The target is a DUF934 domain-containing protein from Cellvibrionales.

Target sequence: MPQVLKDNCVVNDDWITLEESSETLPSGDVLLSYDQWQGFSEQITRHDGSVGVIIDGNAEIEEIIEPLLKLPLIAINFPKFADGRGFSAARLLRERFNYTGEIRAVGGFIRDQLYLLSRCGFNAFKFADDTDLSESAKSLKDFSETYQVSVEQKNPLFRRR

Starting minibinder: SPIARFFNRVKEKVIEGEIEIDDVVELFDSVMKNVDQFTKEEVEEIRLEMEKTLRDINEFIRNQ

Folding the sequences together gives this model.
Amino acid sequence: MPQVLKDNCVVNDDWITLEESSETLPSGDVLLSYDQWQGFSEQITRHDGSVGVIIDGNAEIEEIIEPLLKLPLIAINFPKFADGRGFSAARLLRERFNYTGEIRAVGGFIRDQLYLLSRCGFNAFKFADDTDLSESAKSLKDFSETYQVSVEQKNPLFRRR
Amino acid sequence: SPIARFFNRVKEKVIEGEIEIDDVVELFDSVMKNVDQFTKEEVEEIRLEMEKTLRDINEFIRNQ
């Protein structure tokens, strides 16, 4: 069963990433590229599960994001770890558009970026390699527990819902 | 700290040849554009780590 790090916990990932060659939506929760989401618009209106979209951090986010805000999951693809444009995309979603759904990092990000990514608004991380997932969950849980023990009050000023 | 760990990992990837200085500059610019998501203490740590990392990378490149 595929897994994802979400809200500091390793959980099963029920989202099915649609293959590029697919012509129909499978049952259940499906994750589409932006192009697929545009191309499957009729099927999406009749789809019995949830739909999420993968966008690139270099997308013209302000031009494409408004219809996506209804979706329960927006994934942001990192072509490589050094591509930092995804930081700004997540921040824009949380602060400008008040998006409260799951913001998921996918692609070439690395474990060492998780803290910075989480502070910019990401709450889910799908690694290409499961070994990074296990170690990252432990790291984030230790930080989260330390923060709660040291500071009982939340600090919402820098992190909006 | 997770901030220090990130910057050290960036330096390691330059030394390993996986990324180049231009990649680092672009990445650091992206981090700086989003520092208002951090506390003042964290921003100071980011600034100091960024300076240290750039110095170490320049030293590495010069000693090639």

Every structure and binding outcome here is a computed prediction, and nothing has been measured.

The first step is Asp23Glu, in the binder's second helix. As far as binding the target goes, it is predicted to be beneficial. Both acids form a salt bridge with target Lys80, but glutamate is a carbon longer and may reach it more comfortably. Elsewhere, binder Phe38 gains packing on target Cys120, and binder Gln37 trades a hydrogen bond to target Glu95 for one to the backbone of target Arg119. This variant becomes the reference, the best design so far, on which the next mutation is made.

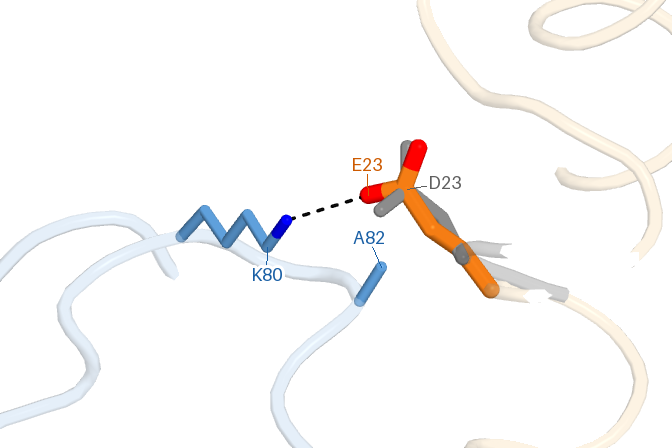
Asp23Glu beside target Lys80 and Ala82, with the old side chain in gray, the new one in orange and target residues in blue. Each close-up shows one of several predicted models, with close polar atoms joined by dashes; the text counts only contacts that most of the models share.

Next comes Lys13Phe, in the first helix. Summary of the prediction: a large setback. The lysine packs on target Phe81 and Ile110, whereas the ring reaches only Phe81, and binder Phe38 loses target Cys120. In this design, a flexible chain may bridge the hydrophobic residues better than a rigid ring. Lys13 stays.

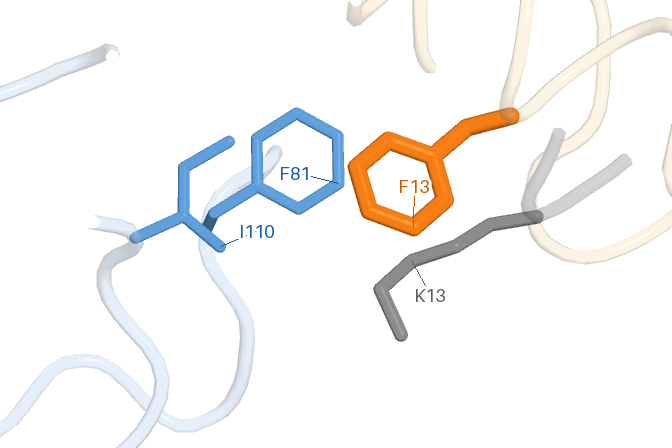
Lys13Phe with target Phe81 and Ile110.

With Pro2Glu in place at the start of the first helix, predicted binding is weaker than for the reference. Glutamate keeps proline's packing on target Tyr115 and adds Phe143, but it puts a charge against aromatic rings. Binder Arg5 also comes close to the like-charged target Arg111. Either could outweigh the added packing, and the mutation is dropped.

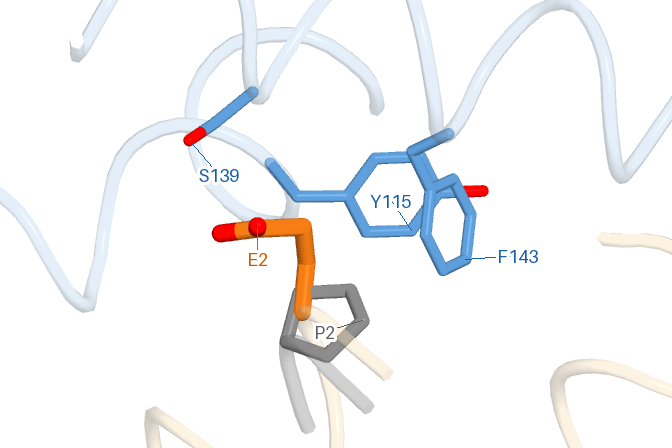
Pro2Glu with target Tyr115, Ser139 and Phe143.

The following step tests Asn34Leu, in the second helix. All told, the variant is expected to bind more weakly. Asparagine packs on target Phe87 and hydrogen-bonds to Ser88 and Arg91. Leucine packs on Phe87, Arg91 and Cys120 but loses those bonds, while binder Phe38 gives up Cys120. A bulky hydrophobic group seems a poor match for this partly polar spot, so the reference is unchanged.

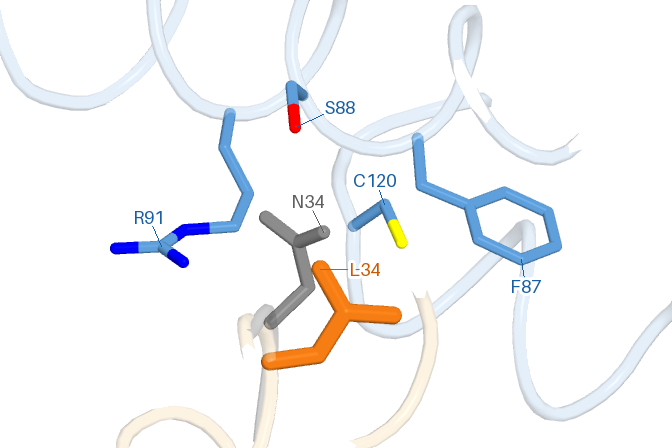
Asn34Leu among target Phe87, Ser88, Arg91 and Cys120.

Val31Ile lies a turn earlier in the same helix. For target binding, it is predicted to be beneficial. Valine only grazes target Phe87 and Leu116, while isoleucine packs properly on Phe87. The extra carbon probably fills a small hydrophobic gap. Ile31 joins Glu23 in the reference.

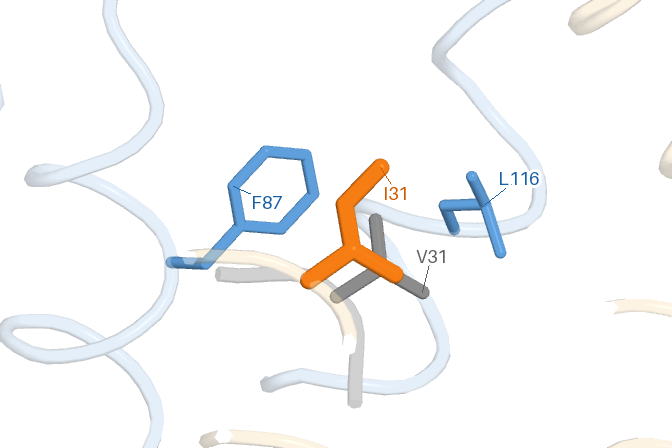
Val31Ile near target Phe87 and Leu116.

Lys33Glu+Asn34Asp changes neighbors in the second helix. Summary of the modelled result: a large setback. Position 33 hardly reaches target Arg91 in either form. Asp34 makes a salt bridge with Arg91 and hydrogen-bonds to target Ser88, but no longer packs on Phe87. Binder Gln37 and Phe38 also lose contacts with target Arg119 and Cys120, respectively. The cost of partly burying a charge may exceed the salt bridge's worth, though the mutations cannot be judged separately. Neither is kept.

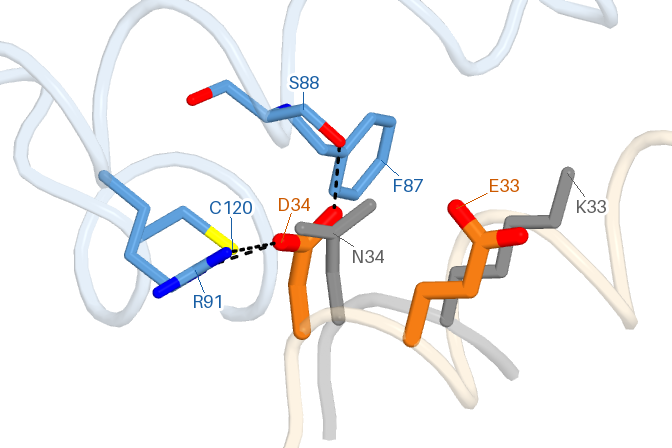
Lys33Glu+Asn34Asp with target Phe87, Ser88, Arg91 and Cys120.

With Ile3Phe in the first helix, computed binding is about the same as for the reference. The larger ring extends the packing from target Tyr115 to Leu116 and Tyr147, while binder Phe38 loses target Cys120. Gain and loss may cancel, and Ile3 remains.

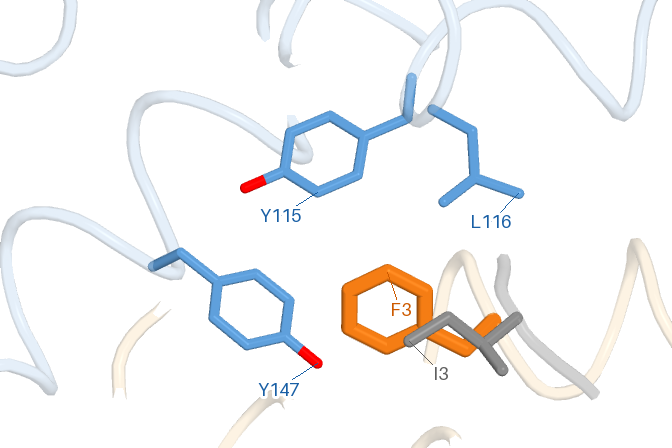
Ile3Phe with target Tyr115, Leu116 and Tyr147.

Leu27Met+Phe38Tyr alters the second helix and the loop after it. Overall, this variant is predicted to bind far more weakly. Met27 adds target Phe81 to leucine's contact with Ala82. Tyr38 still packs on target Leu116 and Arg119, but swaps packing on Cys120 for a hydrogen bond to the Leu116 backbone. Binder Arg9 also loses its salt bridge with target Asp112. This step alone cannot apportion the damage, and both mutations are discarded.

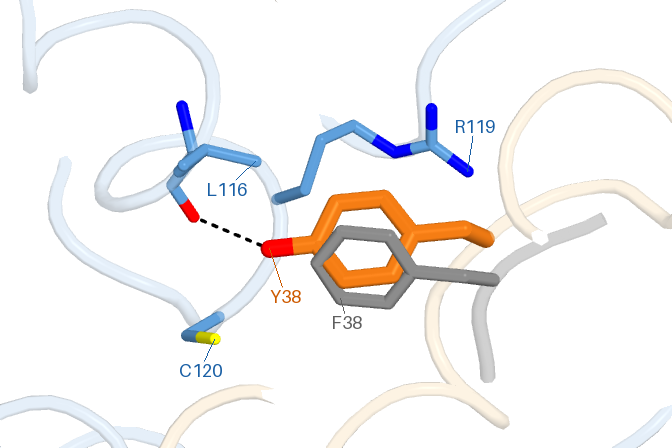
Phe38Tyr with target Leu116, Arg119 and Cys120.

The next step makes Phe38Ile in that loop. Where binding is concerned, the model finds it highly detrimental. Phenylalanine lies across target Leu116, Arg119 and Cys120, but isoleucine retains only Arg119, and binder Pro2, Arg9 and Asn34 lose contacts too. A shorter, branched side chain apparently cannot replace the flat ring. Phe38 is retained.

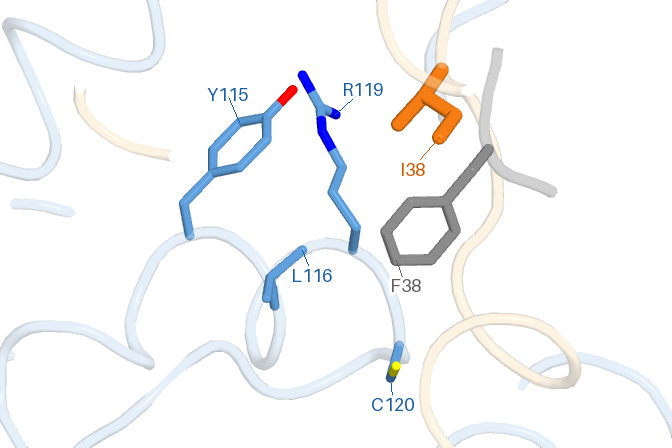
Phe38Ile with target Tyr115, Leu116, Arg119 and Cys120.

Phe38Tyr is now tried alone. In summary, the prediction is a large setback. Again the tyrosine hydrogen-bonds to the backbone of target Leu116 and loses Cys120. The added hydroxyl probably shifts the ring from its preferred seat, and this mutation could by itself explain the earlier result with Leu27Met. The reference stands.

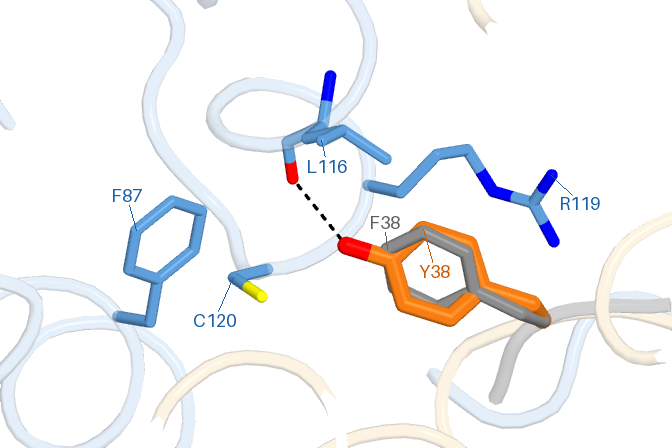
Phe38Tyr with target Phe87, Leu116, Arg119 and Cys120.

With Ser30Leu+Glu42Trp, in the second and third helices, predicted binding is far weaker than for the reference. Leu30 adds target Arg85 to serine's contact with Gly84. Trp42 packs on target Tyr115, Phe143 and Tyr147, but sacrifices glutamate's hydrogen bond to Tyr115 and salt bridge with Arg119. Losing those polar anchors is a plausible cause, although neither mutation is isolated. The pair is rejected.

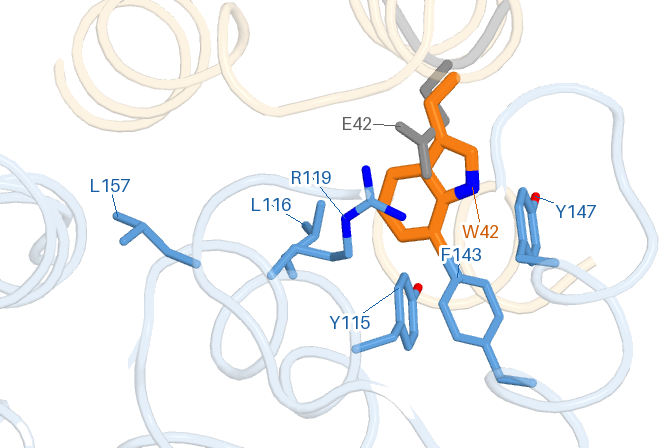
Glu42Trp with target Tyr115, Arg119, Phe143 and Tyr147.

Asn34Ala+Gln37Asn shortens side chains in the second helix and the adjoining loop. Taken together, the variant is expected to bind more strongly. Ala34 loses the side-chain hydrogen bonds, yet packs on target Phe87 and Ser88 and bonds to Arg91 through its backbone. Asn37 gives up glutamine's bonds with target Arg119 and instead hydrogen-bonds to Arg91 and Glu95. Binder Phe6 gains target Phe81, while binder Phe38 loses target Leu116. Alanine may fit more snugly than leucine while Asn37 takes over the polar role, but the credit belongs to the pair. Both enter the reference.

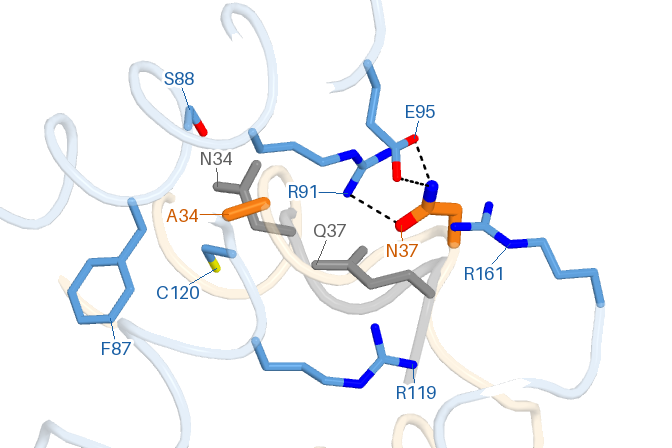
Asn34Ala+Gln37Asn with target Phe87, Ser88, Arg91, Glu95 and Arg119.

Lys13Arg returns to the first helix. As for binding the target, it is computed to be neutral. Lysine in the current reference packs only on target Phe81, and arginine, also long and positive, does likewise. Lys13 is kept.

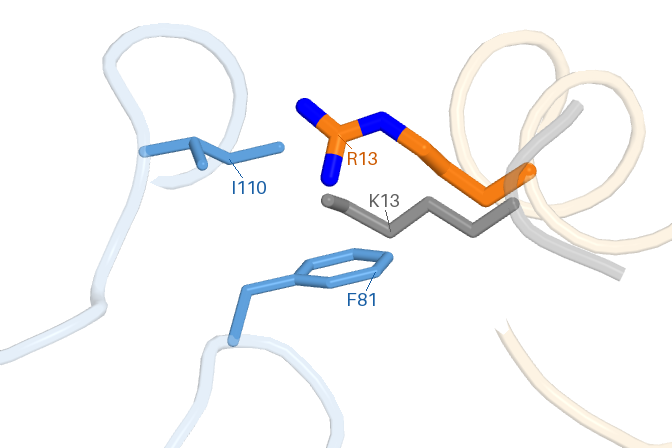
Lys13Arg with target Phe81 and Ile110.

Asp36Leu sits in the loop after the second helix. Summary of the prediction: a neutral change. Aspartate forms a salt bridge with target Arg91, whereas leucine has no lasting contact. The bridge evidently adds little, perhaps because binder Ala34 and Asn37 already engage that arginine. The mutation is not adopted.

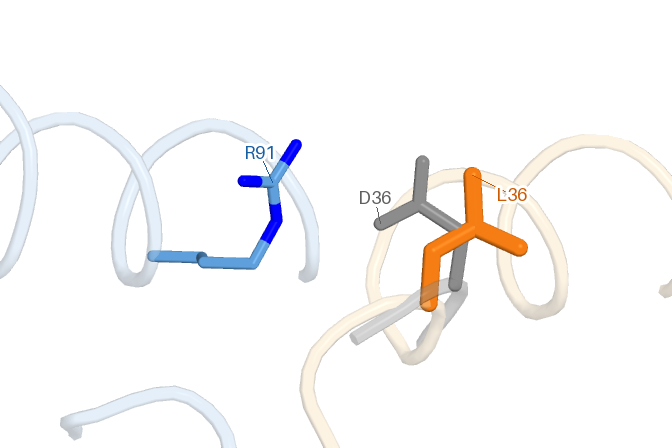
Asp36Leu near target Arg91.

With Arg5Tyr+Val35Gly, in the first and second helices, modelled binding is much weaker than for the reference. Tyr5 keeps arginine's packing on target Asp112 and adds a hydrogen bond. Val35 only brushes target Arg91 and Cys120, and glycine loses even that. Binder Ala34 loses its bond to target Arg91, and binder Asn37 shifts from target Glu95 toward Arg119 and Cys120. Glycine may loosen the end of the helix, but its effect cannot be separated from that of Tyr5. Neither goes forward.

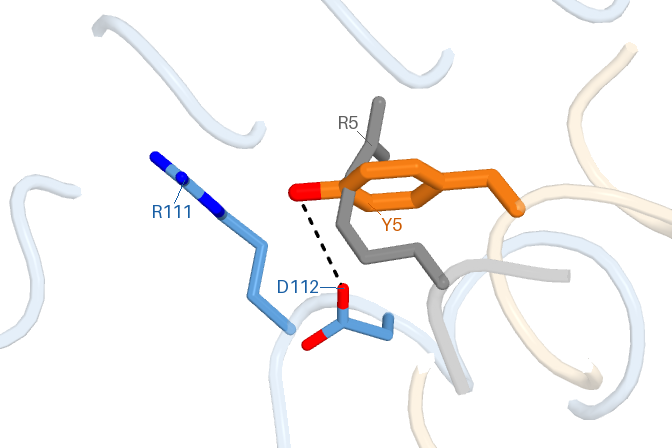
Arg5Tyr with target Arg111 and Asp112.

Phe38Lys+Glu42Asp changes the loop and the third helix. All told, the variant is predicted to bind more weakly. Phe38 packs on target Arg119 and Cys120, while lysine finds no stable partner. Asp42 preserves the hydrogen bond to target Tyr115 and the salt bridge with Arg119. Given the other results at position 38, the missing ring is the likelier cause, though this is unproven. The reference is retained.

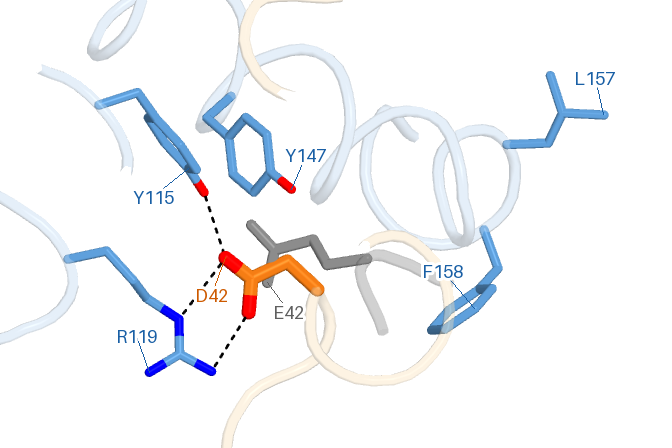
Glu42Asp with target Tyr115, Arg119 and Tyr147.

Glu41Asp lies in the third helix. As far as binding goes, it is expected to be neutral. Neither acid makes sustained contact with the target, so shortening the chain probably has little to disturb. Glu41 stays.

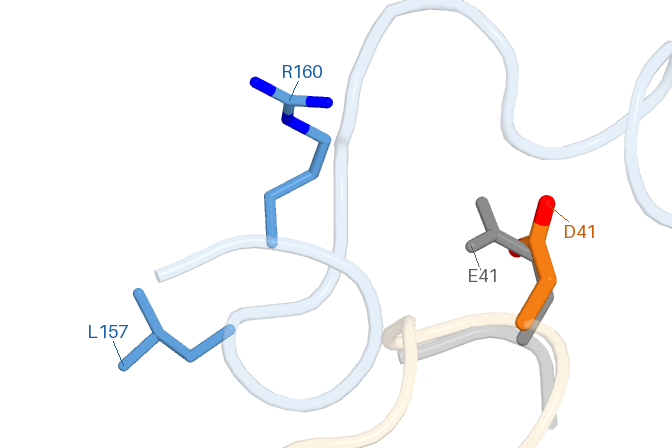
Glu41Asp with target Leu157 and Arg160.

Lys13Phe is tested again, on the current reference. The predicted result, in summary, is a neutral change. Both side chains pack on target Phe81, although binder Val10 loses its contact there. Unlike before, the lysine has no contact with target Ile110 to forfeit, which may explain why the same mutation is now tolerated. It is not kept.

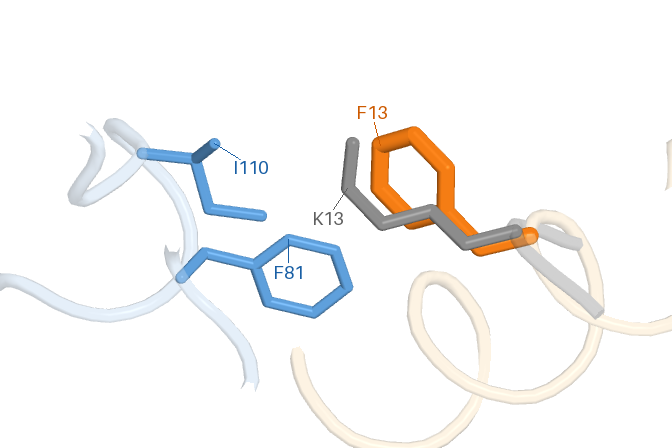
Lys13Phe beside target Phe81 and Ile110.

The best design overall carries Asp23Glu+Val31Ile+Asn34Ala+Gln37Asn. It is predicted to bind far better than the starting design, with a confidently modelled interface.

Final sequence: SPIARFFNRVKEKVIEGEIEIDEVVELFDSIMKAVDNFTKEEVEEIRLEMEKTLRDINEFIRNQ

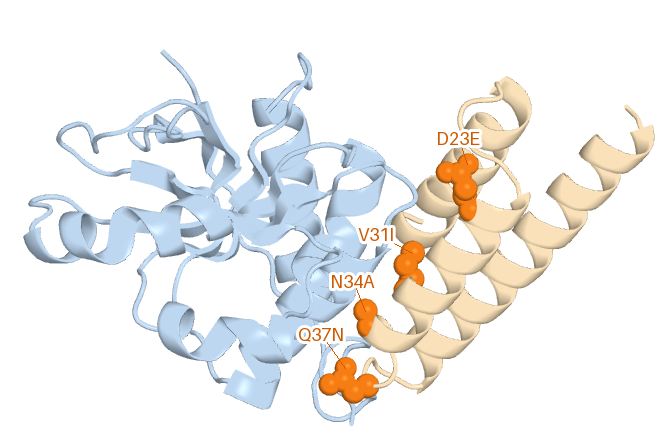
The final complex, with the target in pale blue, the binder in pale orange and side chains that differ from the start as orange spheres.

For this target, the predictions favor closely fitted hydrophobic side chains bordered by polar anchors. The binder needs phenylalanine at 38, against target Arg119 and Cys120, and does better with isoleucine than valine at 31, against target Phe87. Glutamate is preferred at 23 for target Lys80, as is a small Ala34 paired with Asn37 for target Phe87, Ser88, Arg91 and Glu95. An acid at 42 maintains the links to target Tyr115 and Arg119. In the first helix, binder Pro2 and Ile3 cover target Tyr115, while binder Phe6, never mutated, packs on target Phe81 and Leu116, and binder Arg9, also untested, pairs with target Asp112. Binder positions 3, 36 and 41 tolerate the changes tried, and tolerance at 13 depends on the surrounding design.

The predictions argue against replacing Phe38, even with tyrosine, and against glutamate at 2 or leucine at 34. They also disfavor Lys33Glu+Asn34Asp, Ser30Leu+Glu42Trp and Arg5Tyr+Val35Gly as pairs. Extra contacts alone are a poor guide, since a new one here often comes at the expense of one already in place.